Interviewer: The target is ATP-dependent Clp protease adaptor protein ClpS from Marinilabiliaceae: MASYDKKDKKRRQDSENGHDHVLILHNDDVNTFDNVIDALVTFCDHDNIQAEQCATLAHYLGSCEIKRGTLPDLLEIHKMLTAQSLKVSIHQLIGP

The starting minibinder is: GDEEEEEEKIAEIKRLQKEALELFRKIRRILEENPDDKELIEKILSVLVKQLTYYDGAVDADNLDEAIKYLKKMIKAYKDFLASN

This is the structural model for those sequences.
Amino acid sequence: MASYDKKDKKRRQDSENGHDHVLILHNDDVNTFDNVIDALVTFCDHDNIQAEQCATLAHYLGSCEIKRGTLPDLLEIHKMLTAQSLKVSIHQLIGP
Amino acid sequence: GDEEEEEEKIAEIKRLQKEALELFRKIRRILEENPDDKELIEKILSVLVKQLTYYDGAVDADNLDEAIKYLKKMIKAYKDFLASN
């Protein structure tokens, strides 16, 4: 896989801010696109284009990264999204 | 001064986000209308995955000029896809 300038920059920025975890949205058979989009806007601070992109990619590819942050922050968001019946997981970022 | 220039750039970002959303929805409609065309679906998803990296760049940009740059790249890619498909 080719490395992108954006990927390298985001990794450095996340480290400086203590953002060492990622929240992943997984496709599910329960929620409509509109429900997923609304949850991403409400709980993950997505604007509409980001939310629609992530929801679409999760649906067709099985999963999509939706937010980076500290573990405590992502645990709170995970709790909120799970309460909306969304399938989400948290992973630690592993640098090169 | 700097506040007026910053407000103009923020307004430009909002315009670009609206334009990007309209273009993305056209592409998503093509996906939805062609659920059995696996070759077309794979082509669209490849474009969308690439463009998500541009959007992430805009969100994480250090300054407004960089954010505008990434949004314009994303919009150009969507327009190029729609023009050829």
């Amino acid at each position: 896989m080719a490395s992108y300038d954006k990927k390298d920059k985001k990794r450095r920025q996340d480290s400086e801010n203590g953002h060492d975890h990622v929240l992943i949205l997984h496709n599910d058979d329960v929620n409509t696109f509109d429900n997923v989009i609304d949850a991403l806007v409400t709980f993950c601070d997505h604007d509409n284009i980001q939310a629609e992109q992530c929801a679409t990619l999760a649906h067709y590819l099985g999963s999509c990264e939706i937010k980076r942050g500290t573990l405590p922050d992502l645990l709170e968001i995970h709790k909120m999204l799970t309460a909306q019946s969304l399938k989400v997981s948290i992973h630690q970022l592993i640098g090169p | 001064g700097d506040e007026e220039e910053e407000e103009e750039k923020i307004a430009e970002i909002k315009r670009l986000q609206k334009e990007a959303l309209e273009l993305f929805r056209k592409i998503r409609r093509i996906l939805e209308e062609n659920p059995d065309d696996k070759e077309l679906i794979e082509k669209i998803l490849s474009v969308l995955v690439k463009q998500l990296t541009y959007y992430d760049g805009a969100v994480d940009a250090d300054n407004l000029d960089e954010a505008i740059k990434y949004l314009k790249k994303m919009i150009k890619a969507y327009k190029d896809f729609l023009a050829s498909n």

Designer: Every structure and outcome here is a computed prediction, and none is measured.

Interviewer: How would you classify a binder candidate with glutamate 32 to leucine, leucine 45 to valine and valine 49 to phenylalanine?

Designer: As strongly affinity-reducing in the prediction, with no reliable bound arrangement. Originally, Leu45 rests against target Tyr60 and Leu61, Val49 meets target Leu57, and Glu32 grazes target Tyr60. Shrinking one side chain while enlarging its neighbour may spoil the fit to this hydrophobic patch.

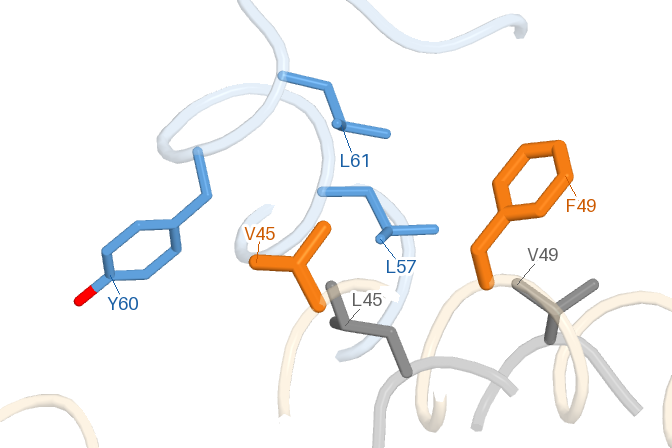
Leucine 45 to valine and valine 49 to phenylalanine, with old side chains gray, new ones orange, and target Leu57, Tyr60 and Leu61 blue. Dashes in these pictures mark polar contacts in a single prediction; some don't hold up in repeat predictions, and the text doesn't count them.

Interviewer: What follows from arginine 28 to alanine, tyrosine 55 to asparagine and tyrosine 70 to phenylalanine?

Designer: Predicted affinity falls sharply, and the binder's placement becomes uncertain. Alanine cannot keep Arg28's salt bridge to target Glu52. Asparagine is probably too short to replace Tyr55, which hydrogen-bonds to target Asp47 and covers target Ile49 and Gln50. Tyr70 only brushes target Lys6.

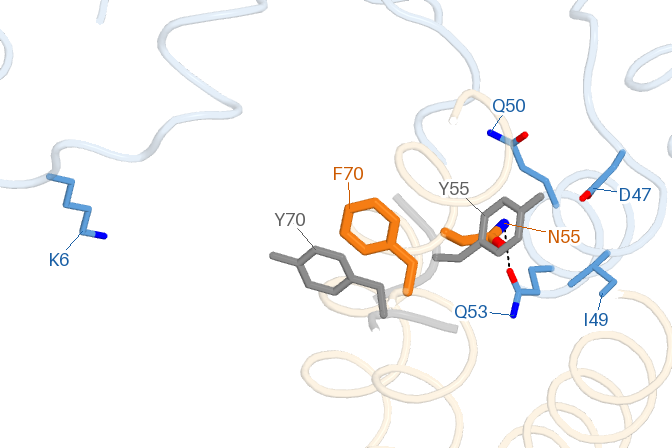
Tyrosine 55 to asparagine and tyrosine 70 to phenylalanine, with target Lys6, Asp47, Ile49 and Gln50.

Interviewer: Are leucine 31 to phenylalanine, aspartate 56 to serine and glycine 57 to alanine favourable?

Designer: Yes, predicted favourable, and this becomes the working design. Phe31 keeps leucine's contact with target Tyr60 and adds target Thr56. Ser56 hydrogen-bonds to target Gln50, which aspartate hardly reaches, while Ala57 makes no lasting contact. The binder shifts, bringing its Ala20 against target Ile49 and its Ile41 against target Tyr60, although its Asp60 loses a salt bridge to target Lys10. No single replacement can take the credit.

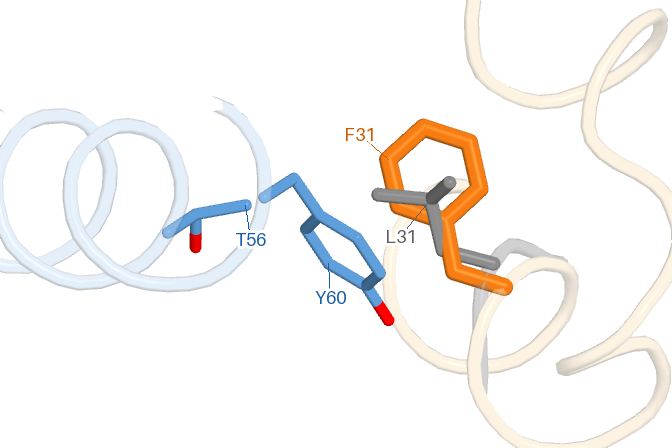
Leucine 31 to phenylalanine, with target Thr56 and Tyr60.

Interviewer: Are glutamine 17 to asparagine and alanine 20 to isoleucine bad news?

Designer: Yes, bad news for predicted binding. Both new first-helix side chains lie against target Ile49, as Ala20 already does, but Gln17's hydrogen bond to target Asp47 disappears. The shorter amide probably cannot reach.

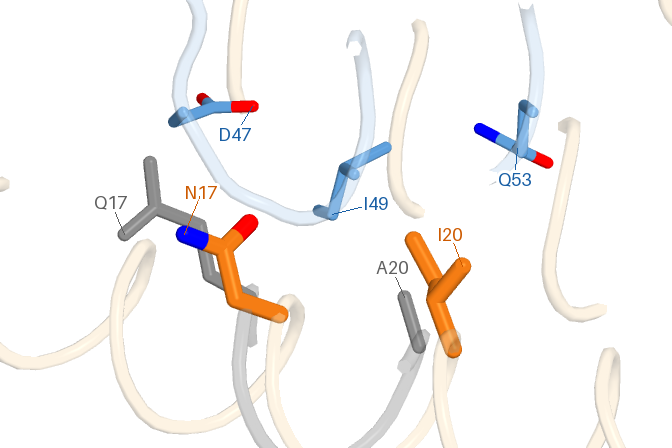
Glutamine 17 to asparagine and alanine 20 to isoleucine, with target Asp47, Ile49 and Gln53.

Interviewer: Can leucine 21 to proline with tyrosine 55 to phenylalanine be regarded as beneficial?

Designer: No, it is predicted to be highly detrimental, with no convincing complex. Leu21 nestles against target Asn48, Ile49 and Glu52, and proline may distort its helix. Phe55 also lacks the hydroxyl for bonding to target Asp47.

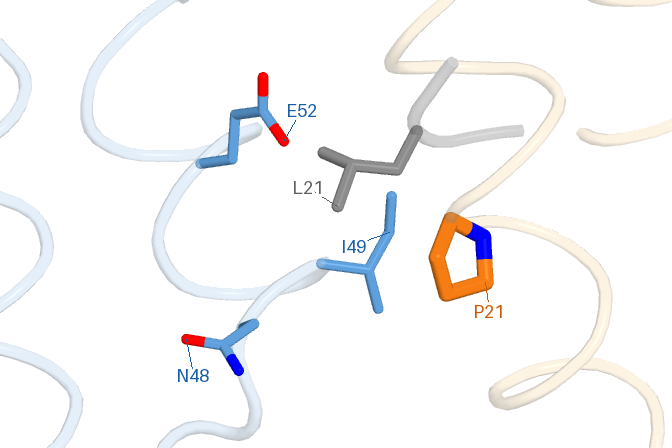
Leucine 21 to proline, with target Asn48, Ile49 and Glu52.

Interviewer: How do you classify glutamate 4 to glycine, arginine 15 to alanine and leucine 48 to phenylalanine?

Designer: As affinity-enhancing in the model, so all three carry forward. Binder positions 4 and 15 have no stable target contact before or after. Leu48 lies against target Gln53 and Leu57, whereas Phe48 merely skims that glutamine. Binder Glu42 gains contact with target Leu61, but the contacts don't clearly explain the improvement.

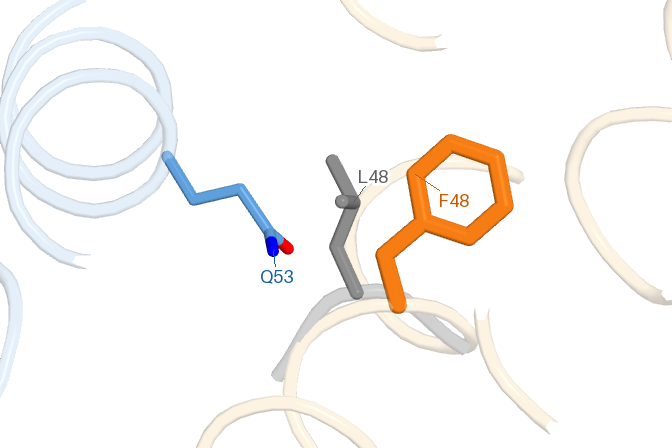
Leucine 48 to phenylalanine near target Gln53, with the old binder laid onto the new pose.

Interviewer: What happens with phenylalanine 24 to arginine and leucine 52 to threonine?

Designer: Predicted affinity drops steeply, leaving no dependable placement. Phe24 spans target Ile49, Gln53 and Thr56, and Leu52 leans on target Gln50 and Gln53. A flexible charged chain and a short branched one may cover that helical surface poorly.

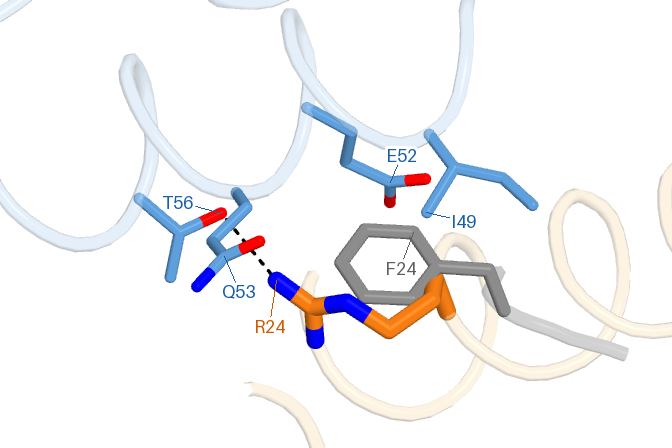
Phenylalanine 24 to arginine, with target Ile49, Glu52, Gln53 and Thr56.

Interviewer: Is leucine 21 to phenylalanine with serine 46 to aspartate a favourable change?

Designer: No, the prediction is very unfavourable. Of leucine's target partners Asn48, Ile49 and Glu52, Phe21 keeps only the glutamate. Binder Phe24 also loses target Ile49, suggesting the new ring disturbs nearby packing. Asp46 drops serine's faint contact with target Leu61, which binder Glu42 loses too.

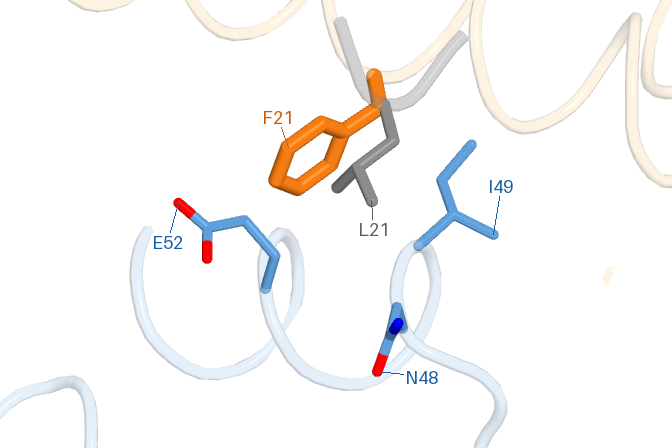
Leucine 21 to phenylalanine, with target Asn48, Ile49 and Glu52.

Interviewer: Is it bad news to combine leucine 21 to tyrosine, arginine 25 to tyrosine and alanine 57 to glutamine?

Designer: Yes, very bad news for modelled binding, and no clear arrangement emerges. Tyr25 lacks the charge for arginine's salt bridge to target Glu52, and Tyr21 may be too bulky for leucine's niche. Ala57 has no regular target contact to lose.

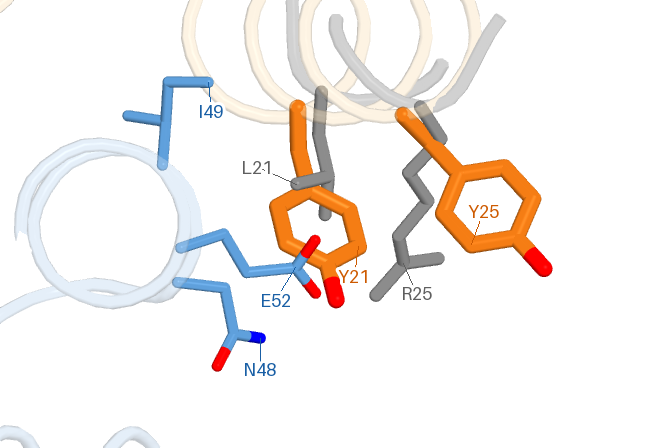
Leucine 21 and arginine 25 to tyrosine, laid onto the earlier pose beside target Asn48, Ile49 and Glu52.

Interviewer: Are valine 49 to tryptophan, leucine 52 to glutamine and aspartate 60 to glutamine beneficial?

Designer: No, they are computed to be severely detrimental, with the complex left uncertain. Tryptophan may crowd target Leu57, where valine fits, and Gln52 may weaken leucine's packing against target Gln50 and Gln53. Asp60 only grazes target Lys67 beforehand.

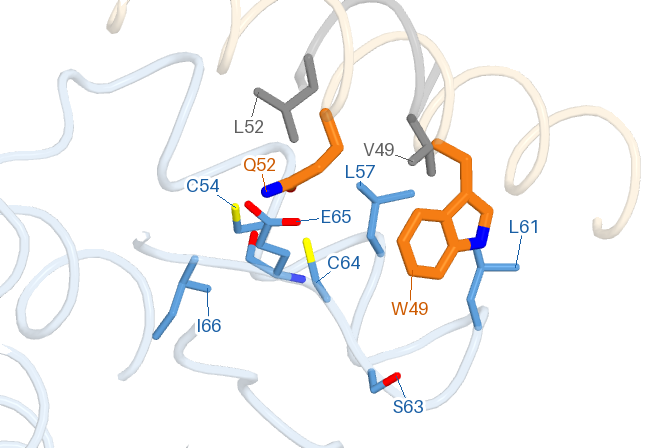
Leucine 52 to glutamine and valine 49 to tryptophan, laid onto the earlier pose near target Cys54, Leu57, Leu61 and Glu65.

Interviewer: How would you class valine 47 to lysine with threonine 53 to leucine?

Designer: As affinity-enhancing by prediction, and both join the working design. Neither original second-helix residue holds a target contact, nor does Lys47. Leu53, however, reaches target Glu65, plausibly covering the nonpolar stem of that side chain. Binder Phe24 and Arg25 also gain packing against target Glu52. The two replacements' contributions aren't separated.

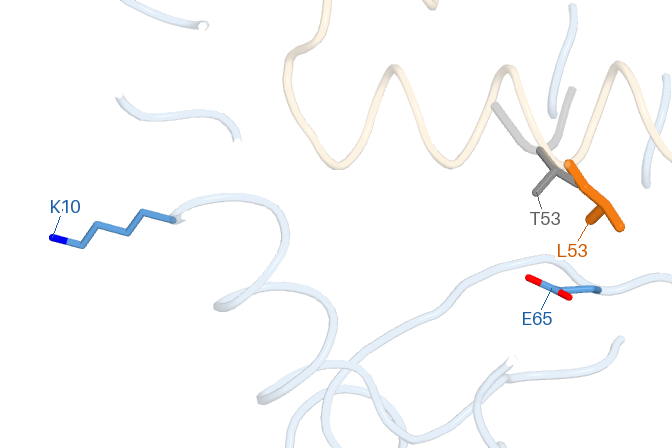
Threonine 53 to leucine, with target Lys10 and Glu65.

Interviewer: Describe the effect of leucine 52 to histidine, aspartate 60 to glutamate and alanine 67 to glutamine.

Designer: Predicted affinity holds about steady, so the working design stays. His52 trades target Gln50 and Gln53 for target Cys54 and Leu57, and hydrogen-bonds to the backbone of target Glu65. Glu60 loses the salt bridge Asp60 now makes to target Lys67, perhaps offsetting that gain. Binder position 67 remains out of contact.

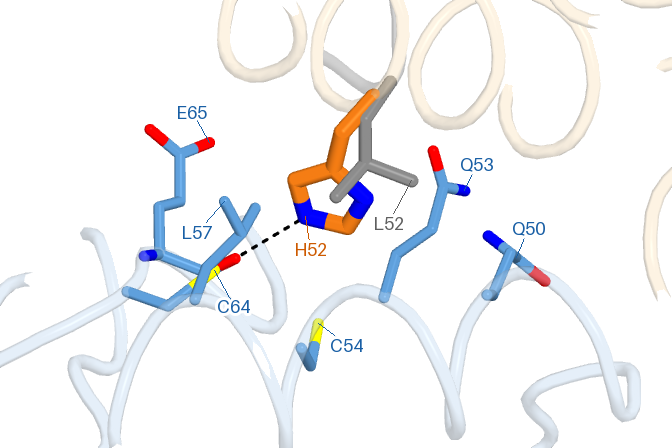
Leucine 52 to histidine, with target Gln50, Gln53, Cys54, Leu57 and Glu65.

Interviewer: Is phenylalanine 24 to tryptophan with leucine 52 to glutamate favourable?

Designer: No, markedly unfavourable in the model. Trp24 gains a hydrogen bond to target Glu52 but loses target Thr56. The binder's new Glu52 keeps target Gln50, loses target Gln53 and sits near target Asp47, where the negative charges probably repel.

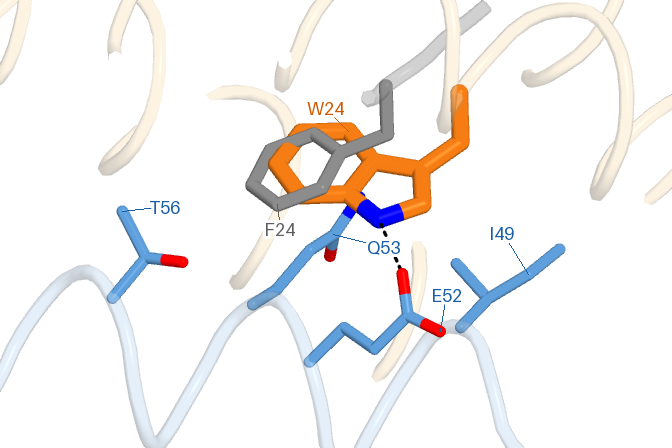
Phenylalanine 24 to tryptophan, with target Ile49, Glu52, Gln53 and Thr56.

Interviewer: Are arginine 28 to tyrosine and leucine 52 to proline bad news?

Designer: Yes, predicted binding is far worse, with no trustworthy placement. Tyrosine forfeits Arg28's salt bridge to target Glu52, and proline may kink the second helix where leucine meets target Gln50 and Gln53.

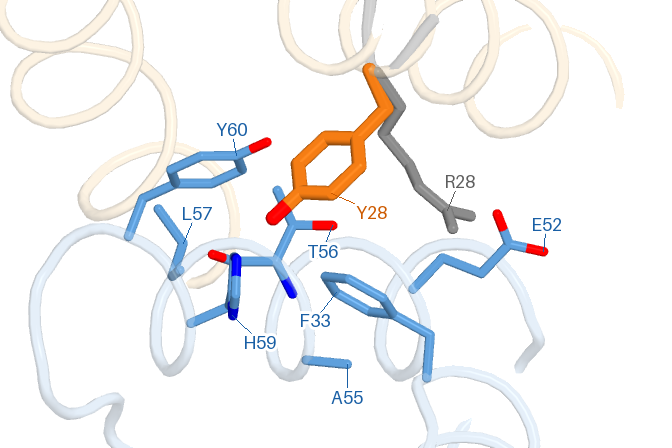
Arginine 28 to tyrosine, laid onto the earlier pose near target Glu52, Thr56, His59 and Tyr60.

Interviewer: Do isoleucine 10 to glutamate, valine 49 to glutamate and aspartate 60 to glutamate benefit engagement?

Designer: No, they are predicted to be inconsequential and aren't kept. The binder shifts, yet Glu49 still meets target Leu57, presumably through its methylene groups, and Glu60 preserves the salt bridge to target Lys67. Binder position 10 has no persistent contact either way.

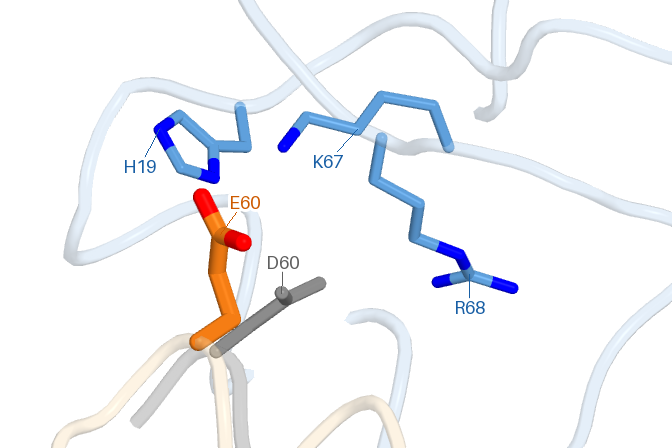
Aspartate 60 to glutamate, with target His19, Lys67 and Arg68.

Interviewer: How do you classify glutamate 6 to aspartate, leucine 52 to histidine and tyrosine 78 to phenylalanine?

Designer: As neutral for predicted affinity, leaving the working design unchanged. His52 retains leucine's contacts and adds target Leu57. Phe78 loses tyrosine's hydrogen bond to target Gln53, while binder Met74 settles against that glutamine, so gains and losses may cancel. Binder position 6 stays off the interface.

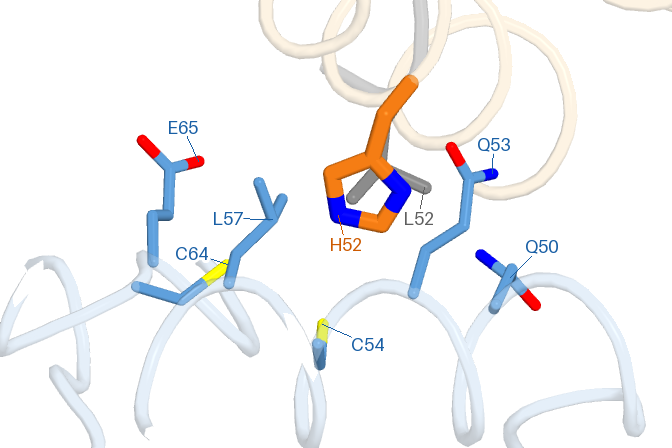
Leucine 52 to histidine, with target Gln50, Gln53 and Leu57.

Interviewer: Which design is best overall?

Designer: The working design carrying Gly4, Ala15, Phe31, Lys47, Phe48, Leu53, Ser56 and Ala57. It is predicted to be far better than the start, with a confidently modelled interface: GDEGEEEEKIAEIKALQKEALELFRKIRRIFEENPDDKELIEKILSKFVKQLLYYSAAVDADNLDEAIKYLKKMIKAYKDFLASN

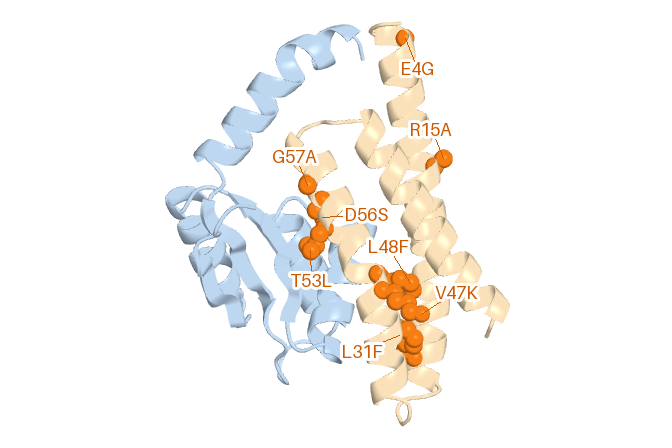
The final complex, with the target pale blue, the binder pale orange and side chains that differ from the start as orange spheres.

Interviewer: What does this target want from a binder?

Designer: The predictions favour closely fitted nonpolar side chains along the target's helical face. Binder Ala20, Leu21 and Phe24 surround target Ile49, while binder Phe31, Ile41, Leu45 and Val49 cover the patch formed by target Leu57, Tyr60 and Leu61. Binder Leu52 meets target Gln50 and Gln53, and binder Leu53 extends the surface to target Glu65.

They also favour matched polar partners. Binder Arg25 and Arg28 pair with target Glu52, and binder Asp60 with target Lys67. Hydrogen bonds run from binder Gln17 and Tyr55 to target Asp47, and from binder Ser56 to target Gln50.

Because replacements come in groups, the cautions are inferences. On the binder, glutamate at 49, histidine at 52 and phenylalanine at 78 appear tolerated. The predictions argue against aromatic rings at 21 or 49, prolines in the contacting helices, negative charge near target Asp47, and removing the partners of target Asp47 and Glu52.